# Mutations in a nanobody designed against a gammaproteobacterial response regulator

The starting design is a nanobody (VHH) that sits across the strands and an acidic helix of its target, a response regulator from Gammaproteobacteria.

Target sequence: MAKEYILCVDDDRTILMSLRAQLKRQYGERYSYEIAESAEEAWEIIEDAFADGDKVDVVISDWLMPEVKGDQFLIDLHGKYPEIIKIMLTGQADQVAIERSERDANLAACFSKPWTVADIAEAIEHAKLEKIA

Starting nanobody: QVQLQESGGGLVQAGGSLRLSCAASGNISSFKAAGWYRQAPGKEREFVAGIRRSGTTHYADSVKGRFTISRDNAKNTVYLQMNSLKPEDTAVYYCAVGKSYSLRPESKYAYWGQGTQVTVSS

Co-folded model of the target and the binder:
Amino acid sequence: MAKEYILCVDDDRTILMSLRAQLKRQYGERYSYEIAESAEEAWEIIEDAFADGDKVDVVISDWLMPEVKGDQFLIDLHGKYPEIIKIMLTGQADQVAIERSERDANLAACFSKPWTVADIAEAIEHAKLEKIA
Amino acid sequence: QVQLQESGGGLVQAGGSLRLSCAASGNISSFKAAGWYRQAPGKEREFVAGIRRSGTTHYADSVKGRFTISRDNAKNTVYLQMNSLKPEDTAVYYCAVGKSYSLRPESKYAYWGQGTQVTVSS
Repeated sequence: MAKEYILCVDDDRTILMSLRAQLKRQYGERYSYEIAESAEEAWEIIEDAFADGDKVDVVISDWLMPEVKGDQFLIDLHGKYPEIIKIMLTGQADQVAIERSERDANLAACFSKPWTVADIAEAIEHAKLEKIA
Repeated sequence: QVQLQESGGGLVQAGGSLRLSCAASGNISSFKAAGWYRQAPGKEREFVAGIRRSGTTHYADSVKGRFTISRDNAKNTVYLQMNSLKPEDTAVYYCAVGKSYSLRPESKYAYWGQGTQVTVSS
């Protein structure tokens, strides 16, 4: 059967493992949960998942990553896969940069650290309802 | 080149357990995916379980809840723990590894083991 993925992207593996565990607790078997430590790895995972006939439903990305920042990654992702729900997690305080990213990547939400899985789940569900409407 | 060797197969009573191991040899680079397939006599080879480098797993519906795939990166070994075995699980089990993150398409696995027989008697 086809799988629907939530993909978490962050160069910090500890954050990735924690976020994946919390999302799995929240959603159980409704999704498959994947992690990527860079934008490059995220792209490979996304492309391979779609090639398998699966779907990447949600991408949750950190802003600060060494080679490709999360805002540019999510902007590029929106250009190729506009249906993917995109959420950014950030420690960034620059409101102008945040607002530009929200617009250009079509973010469903942007959360400052510390975040909660409940807030992330609410954003996901809200975005899904908007797509139906 | 990478060579894969399965072990742990054999004869077991229905309801029993077996643990399959798949050891890699040669100059192994980091593989992005590993999986187990099985082929019963007269049937096409079918996907059983897969695991990505991240630890993310995927199971065929027929084995979900009974089988567990795992990966020991330090030992360069992939395992399949098979519990609550049924006669329908009788097959040759093959280990495979891939250079992409794809788990289910047979064509995406680059290297295959020679297989190990699992026979479940009623």

All structures and binding effects here are computed predictions, not experimental findings. Residues are numbered sequentially along each chain, not by an antibody scheme.

In the binder's CDR2, Arg52, Ser54 and Thr56 converge on target Glu34, which lies in a strand. CDR3 follows the helix, laying Tyr101 against target Glu41, Glu44, Ile45 and Asp48, while binder Ser102 and the Leu103 backbone hydrogen-bond to target Asp52. Lys32 of CDR1 pairs with target Glu44. Each mutant is made from and compared with the reference, the best design so far.

(1) R52Y+Y101F+S102G+R104Y: predicted to be a much worse binder. In the reference, binder Arg52 and Arg104 form salt bridges with target Glu34 and Asp54, and binder Tyr101 and Ser102 hydrogen-bond to target Glu41 and Asp52. The mutant cannot be placed reliably, plausibly because it loses charges and hydroxyls positioned to meet these carboxylates.

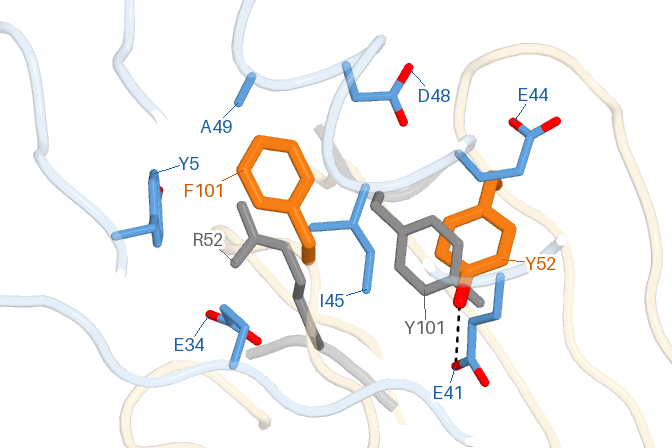
Y101F and R52Y near target Tyr5, Glu34, Glu41 and Asp48, with old side chains gray, new ones orange and target residues blue. Throughout, dashed lines are the polar contacts of just the one model drawn; the text follows the consensus of the predictions, so the two can differ.

(2) Relative to the reference, S54Y+T56N+T57L+L103T is predicted to bind better. Binder Tyr54 keeps the backbone hydrogen bond to target Arg20 and reaches further than serine, packing against target Glu34, Ile35 and Glu41 and hydrogen-bonding to Glu37 and Glu41. Binder Asn56 preserves the bonds to target Glu34 and the Tyr33 backbone and adds packing on Tyr5. Binder Leu57 only grazes target Lys3, and Thr103 retains the backbone bond to target Asp52. The broader CDR2 footprint may help, though no mutation is isolated. This mutant becomes the reference.

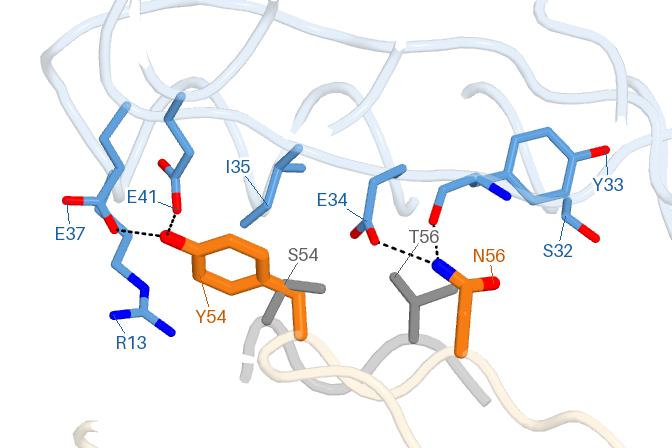
S54Y and T56N beside target Tyr33, Glu34, Ile35, Glu37 and Glu41.

(3) The model suggests that N56H+T103K leaves affinity far lower than before. No dependable pose emerges. Histidine may be too bulky to reproduce the bonds from binder Asn56 to target Tyr33 and Glu34. Binder Thr103 bonds through its backbone, so the contacts say little about the lysine.

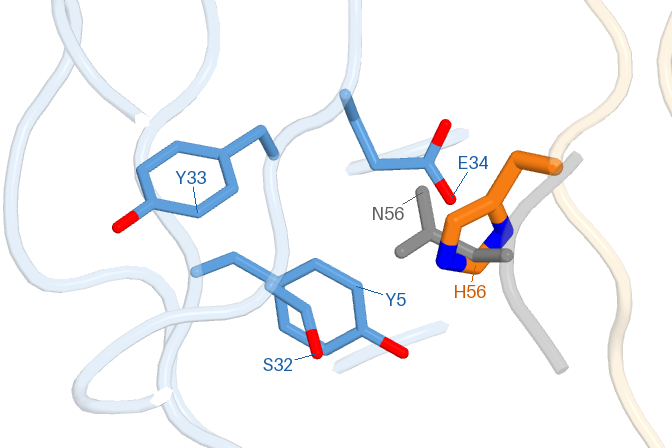
N56H beside target Tyr5, Tyr33 and Glu34.

(4) According to the prediction, K32E+R52I binds far worse than the reference. Binder Lys32 and Arg52 form salt bridges with target Glu44 and Glu34, which neither replacement can do. The mutant's placement is uncertain, but a new glutamate facing the acidic helix is likely to be repelled.

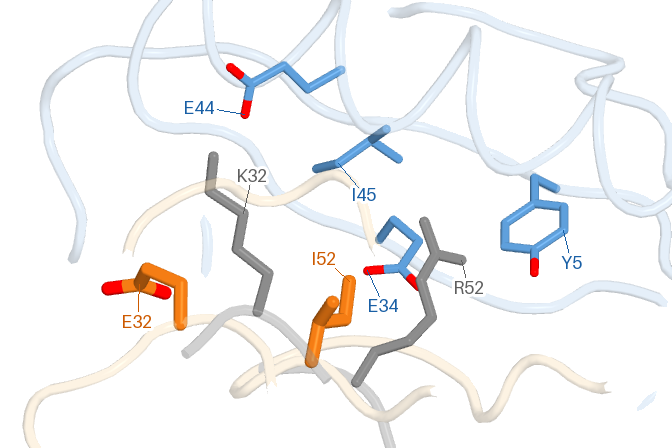
R52I and K32E with target Tyr5, Glu34 and Glu44.

(5) Against the target, R52Y+N56L+Y101D+S102Y is predicted to perform far worse than the reference. It finds no convincing pose. Target Glu34 loses its arginine and asparagine partners, and the ring of binder Tyr101 gives way to a carboxylate, probably a poor neighbor for target Glu41, Glu44 and Asp48.

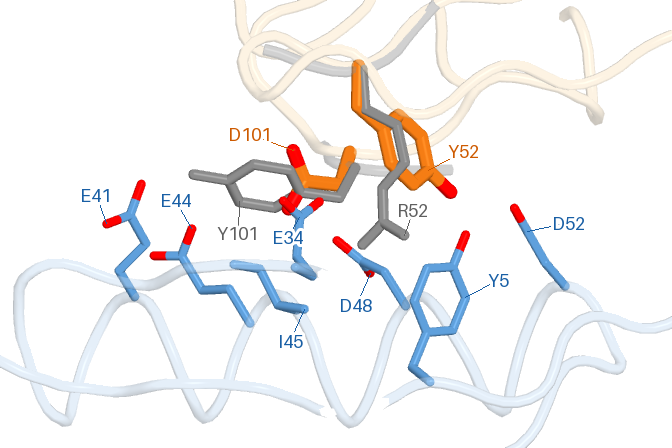
Y101D and R52Y, laid onto the reference pose, near target Glu34, Glu41, Glu44 and Asp48.

(6) N56F+L57Y: expected to be a much weaker binder. Phenylalanine cannot make the side-chain hydrogen bonds that binder Asn56 offers the target strand, whereas binder Leu57 has little contact to lose. Lost bonding or crowding by adjacent rings could be responsible, but the binding geometry is unresolved.

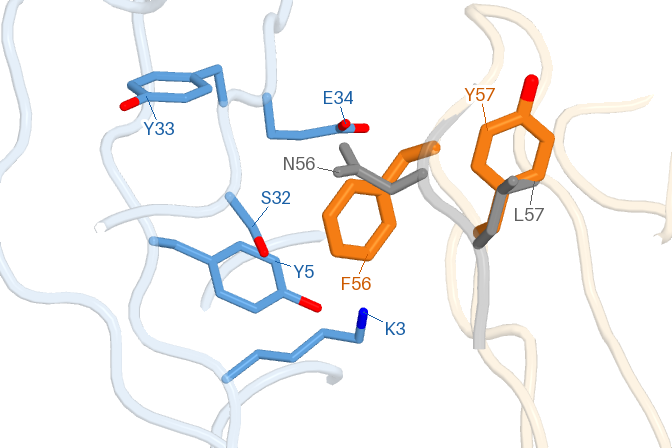
N56F and L57Y near target Lys3, Tyr5, Tyr33 and Glu34.

(7) Compared with the reference, Y54F+N56F+Y101F+R104Y is predicted to bind far worse. Binder positions 54 and 101 keep their rings but lose the hydroxyls that bond to target Glu41. The binder also gives up the Asn56 amide and the Arg104 charge. No reliable pose results, suggesting that aromatic bulk alone does not satisfy this polar surface.

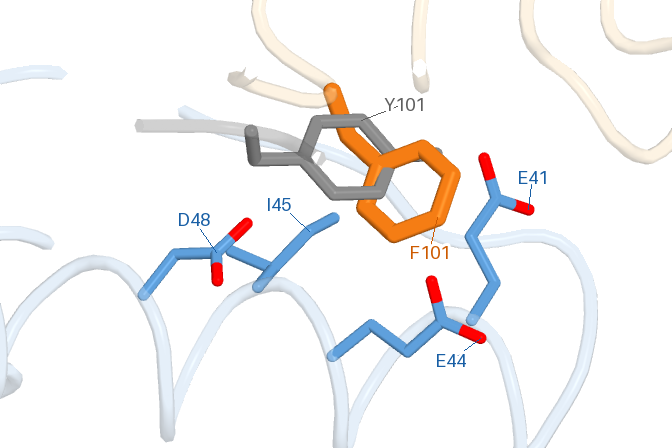
Y101F against target Glu41, Glu44, Ile45 and Asp48.

(8) The model suggests that L57T+T103L, which restores two starting residues, lowers affinity. Binder Thr57 gains a backbone bond to target Lys3, and Leu103 keeps the one to target Asp52, so local contacts do not explain the decline. Elsewhere, binder Arg52 gains salt bridges, but Tyr54 loses contacts with target Glu34 and Glu37, and binder His58 loses its bond to target Tyr5. The binder's Leu57 and Thr103, taken together, may help indirectly.

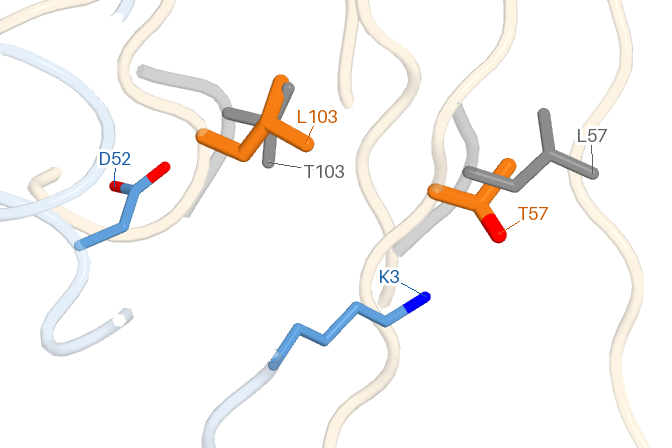
T103L and L57T with target Asp52 and Lys3.

(9) By the prediction, N56I+S100A+R104I+P105N binds far worse than the reference. Binder Ser100 and Pro105 only brush the helix. The likelier costs are the isoleucines, which remove the binder's Asn56 bonds to the strand and its Arg104 salt bridge with target Asp54, although no trustworthy pose confirms this.

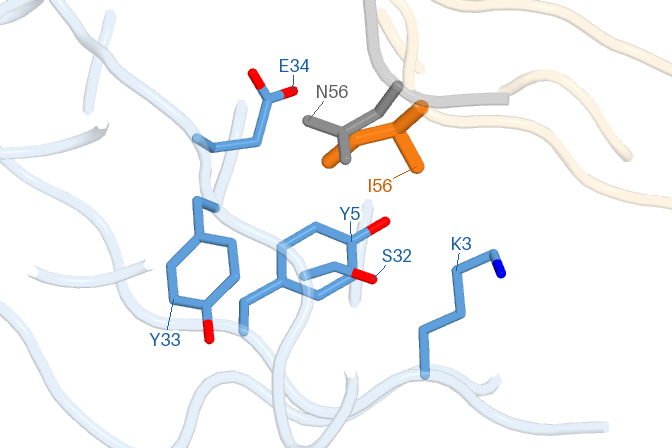
N56I among target Lys3, Tyr5, Tyr33 and Glu34.

(10) The R53F+Y54A form is expected to perform far worse than the reference. Binder Arg53 and Tyr54 both engage target Glu41, by salt bridge and hydrogen bond respectively. The mutant has no settled placement, perhaps because both links disappear and alanine is too small to replace the ring's packing.

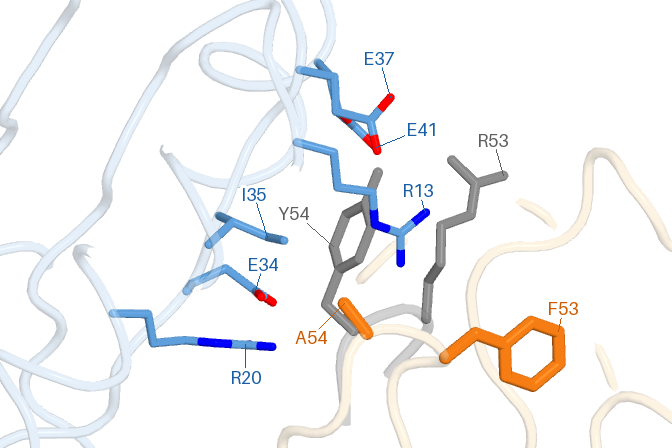
Y54A and R53F, laid onto the reference pose, near target Glu34, Ile35, Glu37 and Glu41.

(11) R53L+Y101F: predicted to be a far poorer binder. The pair removes the charge of binder Arg53 and the hydroxyl of Tyr101, both directed at target Glu41. The pose is uncertain, but the result again suggests that this glutamate needs polar partners.

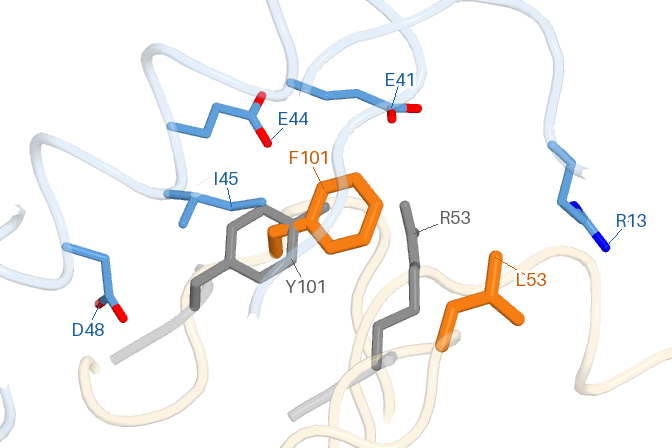
Y101F and R53L with target Arg13, Glu41, Glu44 and Asp48.

(12) Relative to the reference, Y101N+P105K is expected to bind much more weakly. Asparagine is polar but probably too short to cover the target helix from Glu41 to Asp48 as binder Tyr101 does. Replacing binder Pro105, which hardly meets the target, may also loosen CDR3. The mutant cannot be positioned with confidence.

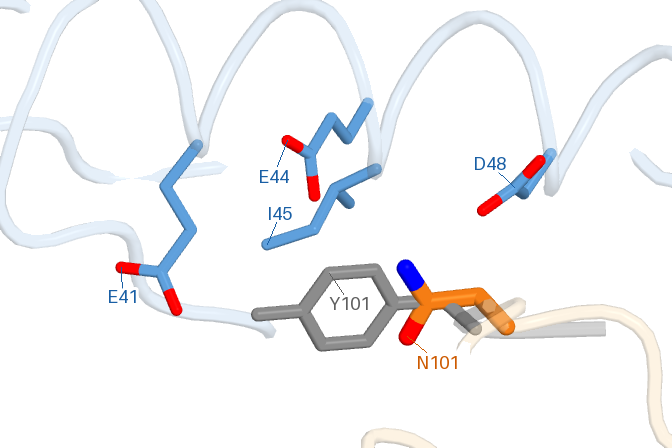
Y101N, laid onto the reference pose, beside target Glu41, Glu44, Ile45 and Asp48.

(13) The model suggests that H58N+P105I leaves affinity far higher than before. Binder Ile105 packs against target Ala51, a nonpolar spot on the acidic helix, whereas proline only skims Asp52. Binder Asn58 largely gives up the histidine's contacts with target Lys3 and Tyr5, and neighboring Leu57 gains a backbone bond to that lysine. Binder Arg104 trades its salt bridge with target Asp54 for packing on Asp52, and binder Tyr54 loses its bond to target Glu37. Better seating of the loops may outweigh these losses, though neither mutation can be credited alone. This mutant becomes the reference.

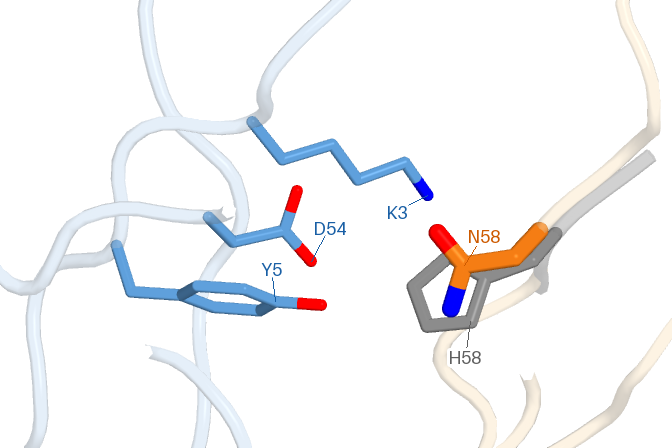
H58N near target Lys3, Tyr5 and Asp54.

(14) According to the prediction, S102D+I105G binds far worse than the new reference. Binder Asp102 puts a negative charge beside target Asp52, where serine makes a hydrogen bond, and binder Gly105 loses the packing on target Ala51. The pose shifts, and binder Asn56 loses its bonds to the strand, suggesting that disruption in CDR3 spreads to CDR2.

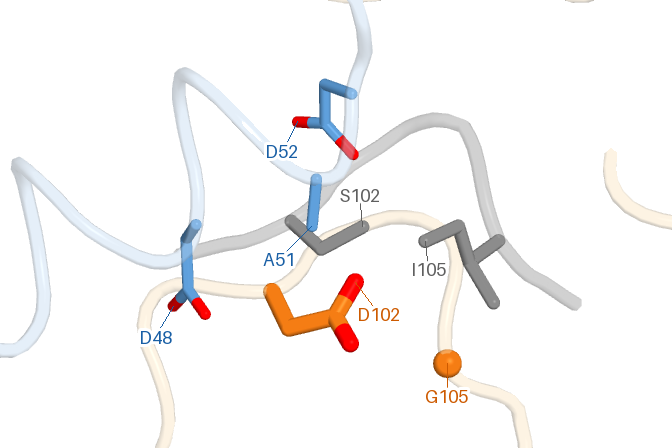
S102D and I105G beside target Asp48, Ala51 and Asp52.

(15) Against the target, K32S+Y54R is computed to perform far worse than the reference. Serine cannot keep the salt bridge from binder Lys32 to target Glu44. Arginine at binder position 54 might suit the nearby glutamates, but it replaces a well-packed ring and could be repelled by target Arg13 and Arg20. No clear pose is available to check this.

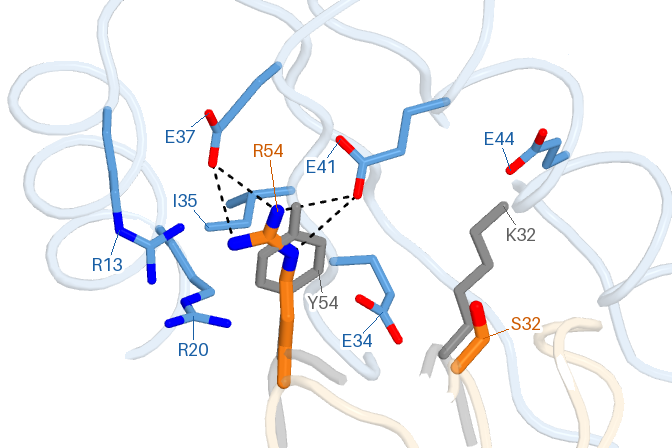
Y54R and K32S with target Arg13, Arg20, Glu41 and Glu44.

(16) Y101V+S102W+R104P+I105Q: expected to be a much worse binder. These mutations replace most of the CDR3 residues that hold the target helix, and the binding mode becomes uncertain. Valine lacks the tyrosine's reach, tryptophan may crowd target Asp52, proline has no backbone NH to offer it, and glutamine is a more polar partner for target Ala51.

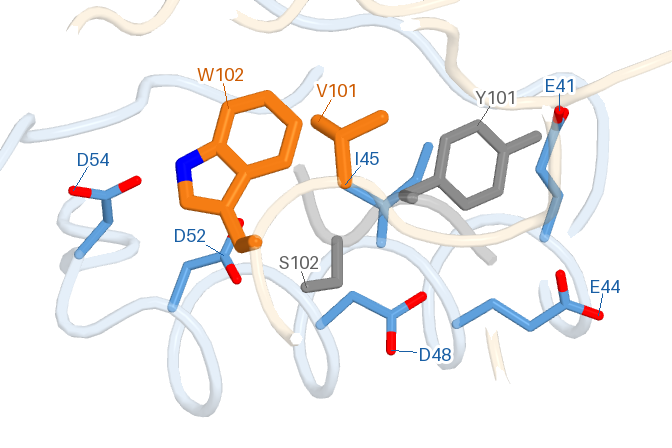
Y101V and S102W, laid onto the reference pose, along target Glu41, Ile45, Asp48 and Asp52.

(17) Compared with the reference, S100K+R104I is predicted to bind far worse. Binder Ser100 lightly touches target Asp48, so a lysine there looks complementary, yet no credible pose results. The lysine may not fit, or branched isoleucine may disturb the packing and backbone bond that binder Arg104 makes with target Asp52.

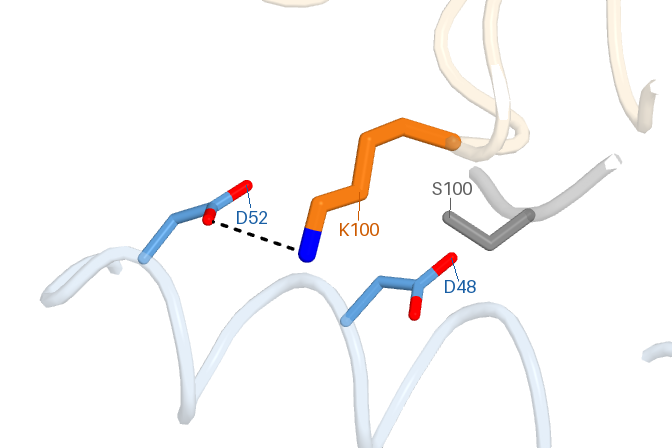
S100K near target Asp48 and Asp52.

(18) The model suggests that Y54T+S102R sharply lowers affinity. Binder Thr54 still contacts target Arg20, Glu34 and Ile35 but no longer reaches Arg13 or Glu41. Binder Arg102 lies against target Glu44, Glu47 and Asp48 instead of bonding to Asp52. Binder Lys32 switches from target Glu44 to Glu41, which loses its salt bridge with binder Arg53. The new contacts apparently do not compensate for the disrupted network.

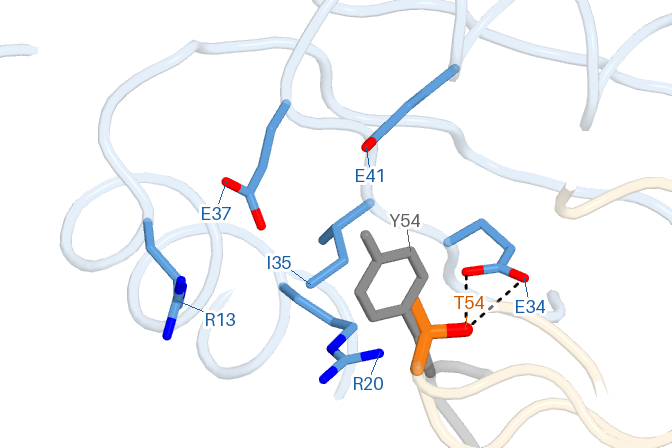
Y54T among target Arg13, Arg20, Glu34, Ile35 and Glu41.

The best design overall is mutant 13, which carries S54Y+T56N+T57L+H58N+L103T+P105I. Its interface is modelled with confidence, and it is predicted to bind far better than the start.

Final nanobody: QVQLQESGGGLVQAGGSLRLSCAASGNISSFKAAGWYRQAPGKEREFVAGIRRYGNLNYADSVKGRFTISRDNAKNTVYLQMNSLKPEDTAVYYCAVGKSYSTRIESKYAYWGQGTQVTVSS

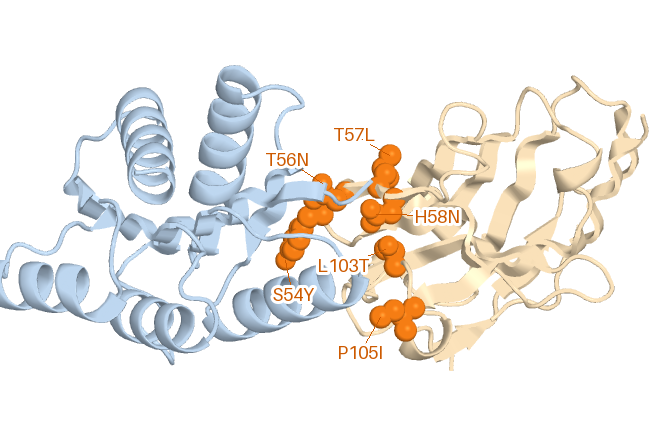
The final complex, with the target pale blue, the binder pale orange and side chains that differ from the start as orange spheres.

The predictions favor a binder that combines packing with well-placed polar groups, although every preference is inferred from combined mutations. Tyrosines at binder positions 54 and 101 supply broad packing and hydrogen bonds to target Glu41. Basic residues at binder positions 32, 52 and 53 pair with target Glu44, Glu34 and Glu41, respectively. Compact hydrogen-bonding side chains suit binder position 56, against the strand, and 102, against target Asp52, which also receives backbone bonds from binder Thr103 and Arg104. A nonpolar binder Ile105 on target Ala51 is favored together with the smaller Asn58 in CDR2.

The predictions disfavor acidic residues facing the acidic helix, bulky or nonpolar residues at binder position 56, and loss of either tyrosine's ring or hydroxyl. They also give no support to simply adding positive charge, whose value on this surface appears to depend on where it sits.